# Mutating a minibinder against a Rosistilla oblonga acyltransferase

The target is an acyltransferase from Rosistilla oblonga, or possibly one domain of it, and the binder is an 82-residue minibinder.

Target sequence: MEIGRHTILDYSGDLTIEDGALVSEGSILYTHDHGYDPRSKPTATPLVLKRNCWIGSRAIVLPSVNYIGENAIIGSGAVVTKDVPDGHVYVAGPGRLLKRKDLN

Starting binder: MKIKKPKTKKAADALEKVLKKYGMENKIVLPPNSKDPDDLEGADYQSITVFKSVTASDLKKIAKEYKALAKKKGFKAPLIDQ

The predicted pose of the binder on its target:
Amino acid sequence: MEIGRHTILDYSGDLTIEDGALVSEGSILYTHDHGYDPRSKPTATPLVLKRNCWIGSRAIVLPSVNYIGENAIIGSGAVVTKDVPDGHVYVAGPGRLLKRKDLN
Amino acid sequence: MKIKKPKTKKAADALEKVLKKYGMENKIVLPPNSKDPDDLEGADYQSITVFKSVTASDLKKIAKEYKALAKKKGFKAPLIDQ
Repeated sequence: MEIGRHTILDYSGDLTIEDGALVSEGSILYTHDHGYDPRSKPTATPLVLKRNCWIGSRAIVLPSVNYIGENAIIGSGAVVTKDVPDGHVYVAGPGRLLKRKDLN
Repeated sequence: MKIKKPKTKKAADALEKVLKKYGMENKIVLPPNSKDPDDLEGADYQSITVFKSVTASDLKKIAKEYKALAKKKGFKAPLIDQ
């Protein structure tokens, strides 16, 4: 188990990191949610990082996630919006190319 | 490892003292209308910022040091629940 530098571990809800899990540098794990009102009392959104999962660099695990599965891999830069099953790889969406309409 | 929330300012201050040795910083935000600043049960936000990589060995040392300081200060709040 290792937790990289420049990570933020929100433990407002329960945060469990099991043996062998790796949280790479710059990642953020959320365990609370204000819904649509940032001044409201937060709701706990507990998160479990299962054995040997790997959170890639600069990933963001949103409050909607309660479970990152055993041996799961989160690609670098991913914004995780849902639970990740055991043995699955969750990656960031592909980039999009948009032509600037204001150029000739 | 399960990260346990400190329930009192005394426990939070002890935790912060230990975490700082390992390049970690604890942040606790209370609601604006908090009646007792020494009671952290109602905290809005609690997070740890990690400034230096932390290994499993470091976490075991943190848990041991926090447990020893908790015993000296008369409270029970281990960082790692195992």

The site spans the target's N-terminal strands, H6 to D10 and L15 to I17, and loop residues including M1, I3, Y11, S12, D14, H32 and P42. The binder's first and third strands pair with this region through backbone hydrogen bonds.

All structures and outcomes here are computed predictions, with no binding measured. Mutations always refer to the binder, and each mutant is built on and compared with the best design so far.

## N26Y and Q46E

Binder N26, in the second strand, hydrogen-bonds to target Y11 and rests against it. Q46, in the third, makes backbone bonds with target Y11 and S12.

Predicted binding is weaker, so both mutations are dropped. E46 keeps the backbone bonds, while Y26 touches Y11 without hydrogen-bonding to it. The larger ring may be unable to reproduce that polar contact.

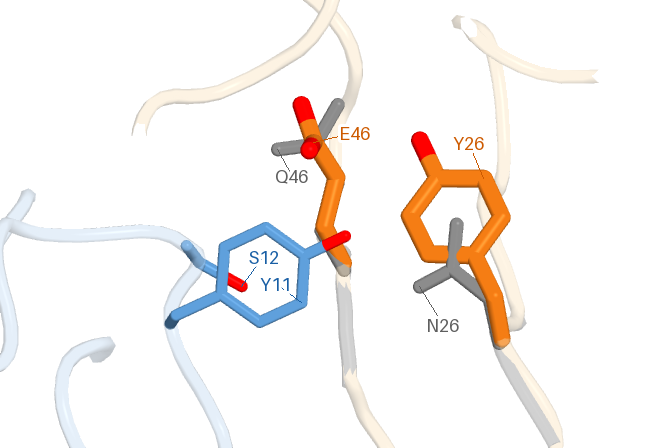
Q46E and N26Y near target Y11 and S12, with old side chains gray, new ones orange and target residues blue. In every panel, a dashed line is a polar contact in that particular model; the discussion ignores those that don't recur across predictions.

## A56S and L59I

Both positions lie in the binder's second helix and contact target M1, with A56 also making a backbone bond to it.

This pair strengthens predicted binding and is carried forward. S56 adds a hydrogen bond to that methionine's backbone, and I59 retains a hydrophobic contact. The added bond could help, though neither mutation is tested alone.

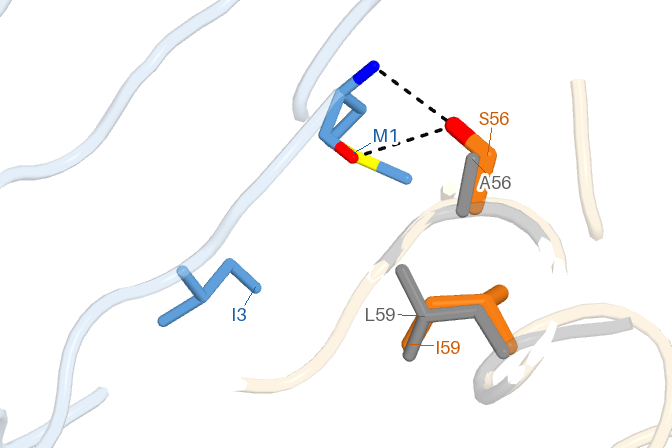
A56S and L59I beside target M1 and I3.

## D44L and F51A

In the binder's loops, D44 forms a salt bridge with target K41 and touches P42, while F51 only grazes target R5 and H6.

The mutant is set aside because predicted binding weakens. L44 trades its old partners for target H34 and R39, and A51 remains peripheral. Either the shifted contacts or the missing phenylalanine ring could be responsible.

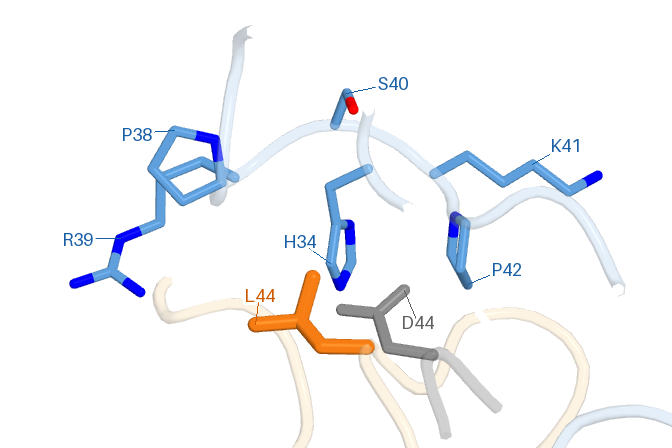
D44L with target H34, R39, K41 and P42.

## P6I and D44P

Binder loop residue P6 brushes target Y11. D44 still has its salt bridge to target K41 and its contact with P42.

Predicted binding comes out stronger, and both mutations stay. I6 settles against Y11, P44 keeps the P42 contact, and binder K5 moves its hydrogen bond from target S12 to D14. Better hydrophobic cover for the tyrosine or a stiffer loop at 44 may explain the gain. The salt bridge appears dispensable.

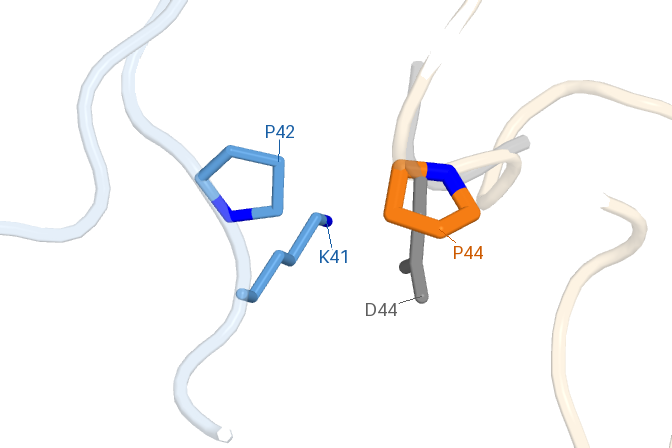
D44P beside target K41 and P42.

## I80T

I80 sits in a loop near the binder's C-terminus and makes no lasting contact with the target.

With this single mutation, predicted binding is stronger, so it joins the best design so far. The smaller, more polar threonine makes no lasting contact either, leaving the gain unexplained by the interface.

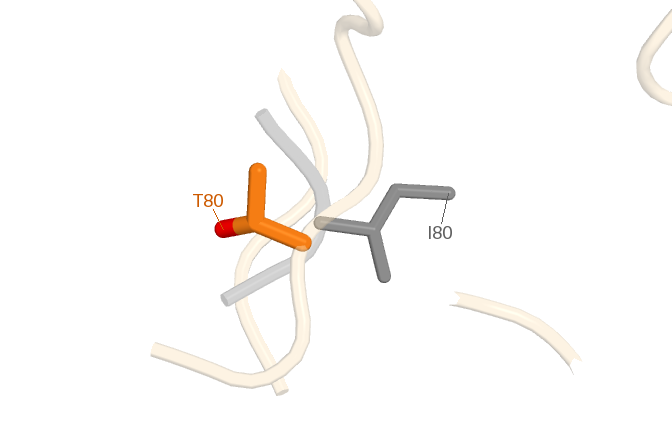
I80T, with no target residue close enough to be drawn.

## M1S and K52M

Binder M1 begins the first strand, lying against target M1 and I17 and pairing with the backbone of I17. K52, in a loop, skims target R5.

Predicted binding is far weaker, and the pair is discarded. S1 keeps the backbone bond but loses both side-chain contacts, while M52 remains marginal. Serine is probably too short and polar for this hydrophobic patch, though K52M may contribute.

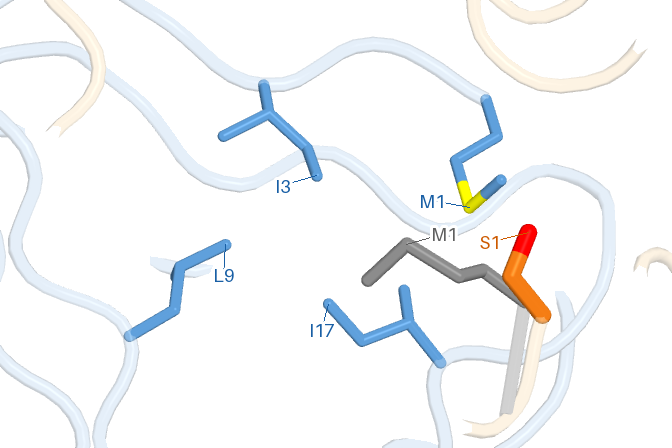
M1S facing target M1, I3, L9 and I17.

## M1Q and K4N

Glutamine replaces the binder methionine that touches target M1 and I17. Asparagine replaces loop residue K4, which rests on target D14.

The result is much weaker predicted binding, and neither is kept. N4 gains a hydrogen bond to D14, but Q1 retains only its backbone bond. Glutamine is about as long as methionine, which suggests that length cannot substitute for hydrophobic character.

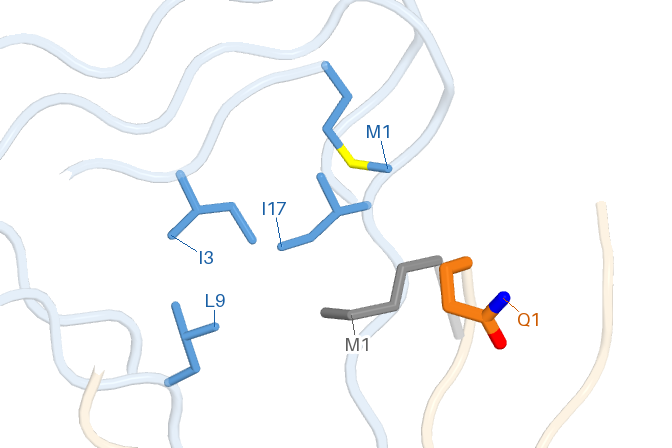
M1Q facing target M1, I3, L9 and I17.

## V54I

Binder loop residue V54 makes a backbone hydrogen bond with target I3.

Predicted binding is about the same, so valine stays. I54 makes the same bond, and its extra carbon finds no new partner, as might be expected of a position that works through its main chain.

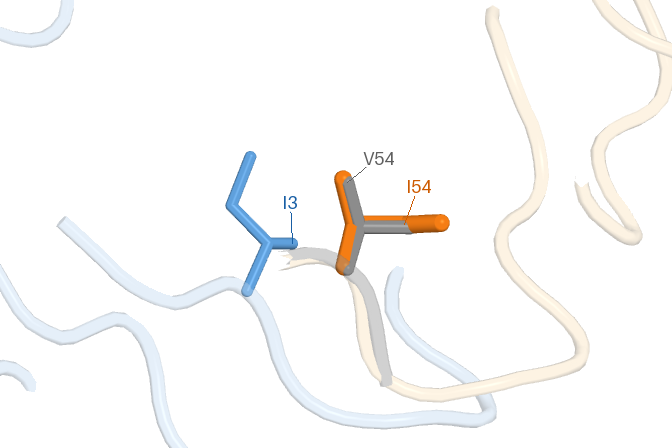
V54I next to target I3.

## K4V and I59V

Binder K4 lies against target D14, and helix residue I59 now only grazes target M1.

There is little change in predicted binding, and the mutant is not adopted. V4 still touches D14, so a positive charge seems unnecessary there. V59 contacts target M1, while binder M1 loses its side-chain contact with target I17 at no evident net cost.

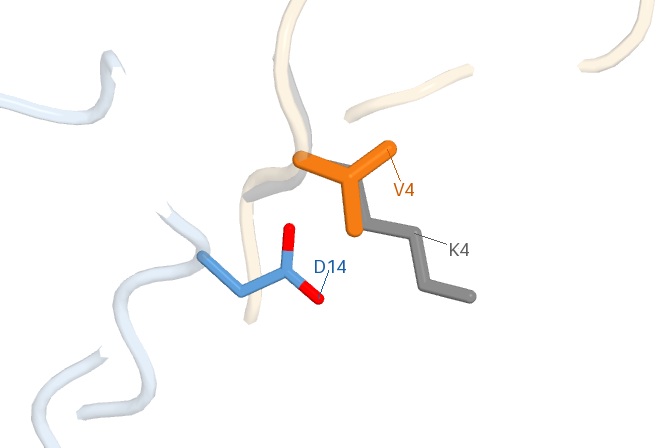
K4V beside target D14.

## K2I and Q46E

K2, in the binder's first strand, lightly touches target L15 and T16. Q46 pairs with the backbone of target Y11 and S12.

Predicted binding holds roughly level, leaving the best design so far unchanged. I2 rests on T16, and E46 preserves the glutamine's contacts. Glutamate's apparent harmlessness here points toward N26Y as the earlier problem, although the surrounding sequence differs.

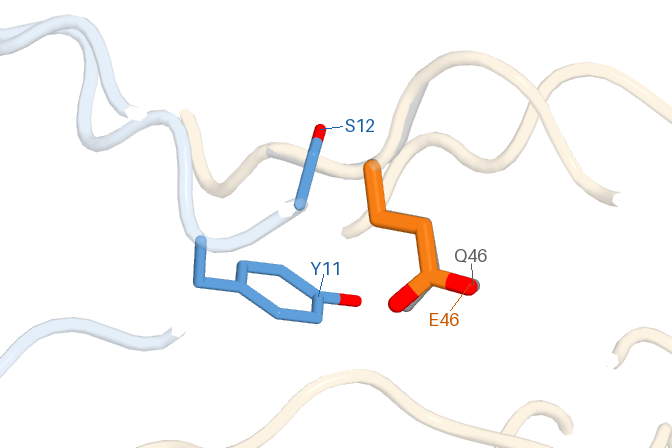
Q46E alongside target Y11 and S12.

## Y45S and V54N

Binder loop residue Y45 leans on target D10 and H32, while V54 bonds to the backbone of target I3.

The pair makes little difference to predicted binding and is left out. S45 only brushes target S12 and H32, binder P44 loses target P42, and N54 keeps the backbone bond. These loop side chains seem to contribute little, unless a new contact between binder M1 and target I3 compensates.

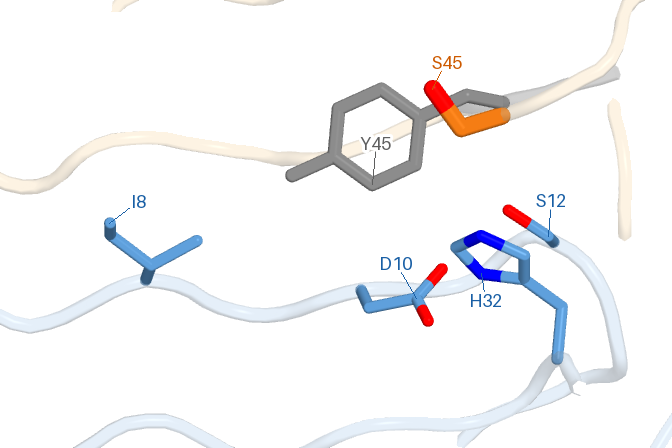
Y45S with target I8, D10, S12 and H32.

## K2V and N26Q

Binder K2 sits at the fringe of target L15 and T16, and N26 hydrogen-bonds to target Y11.

Predicted binding stays much as it was, so neither is retained. V2 contacts T16, as isoleucine did. Q26 preserves the bond to Y11, which fits the idea that an amide suits this position better than tyrosine.

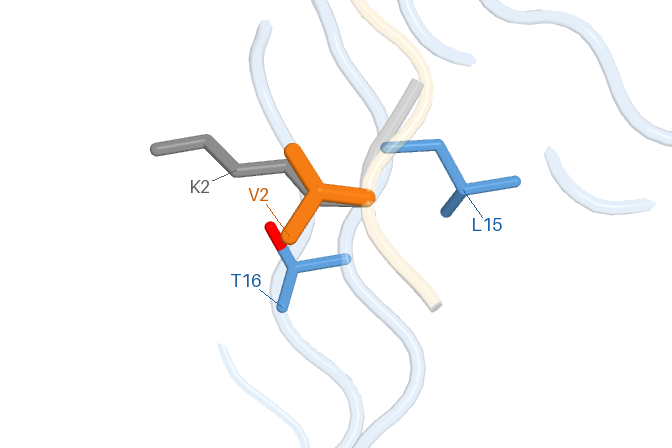
K2V beside target L15 and T16.

## S56M

Binder S56, in the second helix, now holds target M1 through a backbone bond alone.

This mutation leaves predicted binding essentially unchanged, and serine remains. M56 keeps the bond and adds a side-chain contact with target M1. The shared backbone bond may matter more than the choice of side chain.

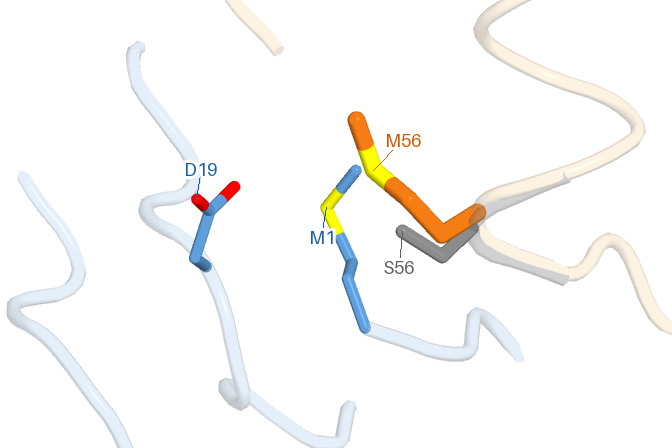
S56M near target M1 and D19.

## K2P and S47T

Both binder strand residues make only glancing contacts, K2 with target L15 and T16, and S47 with target I8 through Y11.

Far weaker predicted binding rules this mutant out. T47 gains contact with I8 and D10, but binder M1 loses its side-chain contacts with target M1 and I17. Since isoleucine and valine were tolerated at 2, proline is the likely cause: its ring restricts the backbone and could distort the strand. S47T is not tested separately, however.

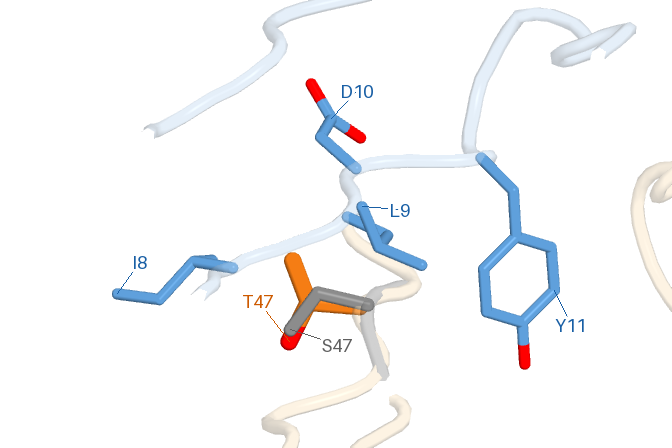
S47T across from target I8, L9, D10 and Y11.

## M1Y and I59L

Binder M1 nestles against target M1 and I17. Helix residue I59, which returns to its original leucine here, just reaches target M1.

Predicted binding becomes much weaker, and the pair is rejected. Y1 keeps its backbone bond and touches target M1, but its side chain misses I17. L59 contacts target M1 and I3. A rigid ring may fit less well than flexible methionine, though the reversion could share the blame.

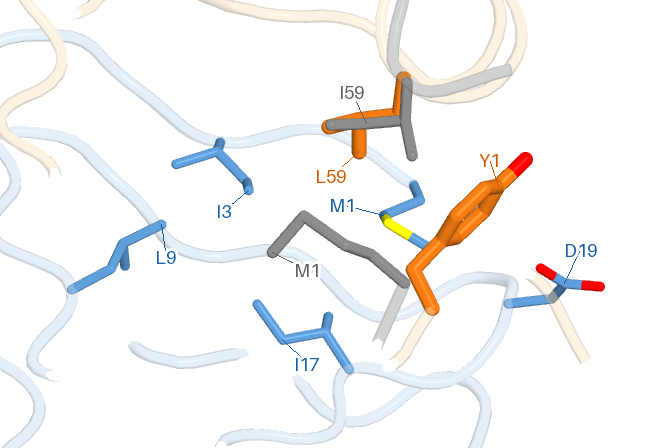
M1Y and I59L around target M1, I3, L9, I17 and D19.

## I3F

Binder I3, in the first strand, lies against target Y11 and pairs with the backbone of target L15.

On its own, this mutation makes predicted binding far weaker, so isoleucine stays. F3 keeps those contacts and extends to the side chains of target L15 and I17, while binder M1 loses its side-chain contacts with target M1 and I17. The bulky ring probably crowds the methionine out.

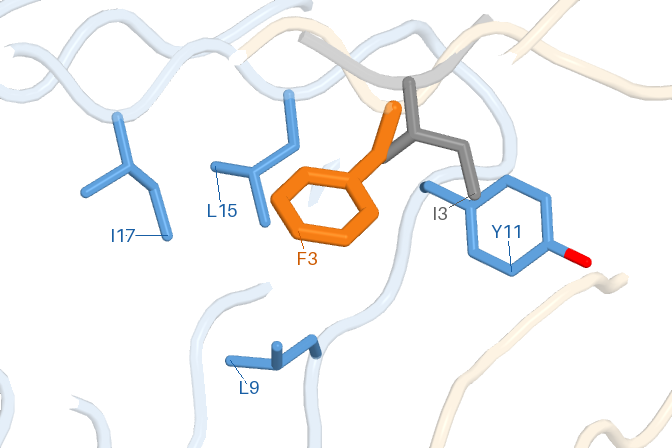
I3F among target L9, Y11, L15 and I17.

## The final design

The best design overall carries P6I, D44P, A56S, L59I and I80T. Its predicted binding is far stronger than that of the start, and its interface is modelled with confidence.

Final binder: MKIKKIKTKKAADALEKVLKKYGMENKIVLPPNSKDPDDLEGAPYQSITVFKSVTSSDIKKIAKEYKALAKKKGFKAPLTDQ

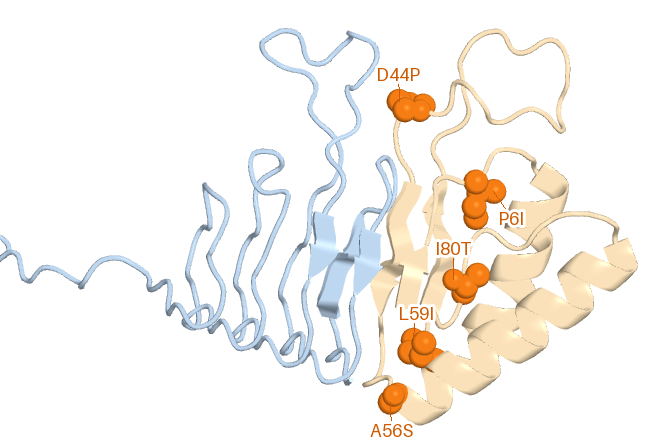
The final complex, with the target pale blue, the binder pale orange and side chains that differ from the start as orange spheres.

## What this target wants

The predictions favor backbone pairing along the site: binder positions 1 and 3 with target I17 and L15, positions 46, 48 and 50 with the stretch from target H6 to S12, and positions 54 and 56 with target I3 and M1.

The first strand looks most sensitive. The predictions favor methionine at binder position 1, against target M1 and I17, and isoleucine at 3. Around target Y11, they favor aliphatic side chains at binder 3, 6 and 48 and a hydrogen-bonding amide at 26. P44, S56 and I59 arrived in favorable pairs, while T80 helps for reasons the contacts do not show. Binder positions 4, 45, 46, 54 and 56 appear more forgiving.

The predictions argue against phenylalanine at 3 and, on evidence from paired mutations, against polar or aromatic residues at 1, proline at 2 and tyrosine at 26. Extra contacts are not expected to help if they displace the binder's first methionine.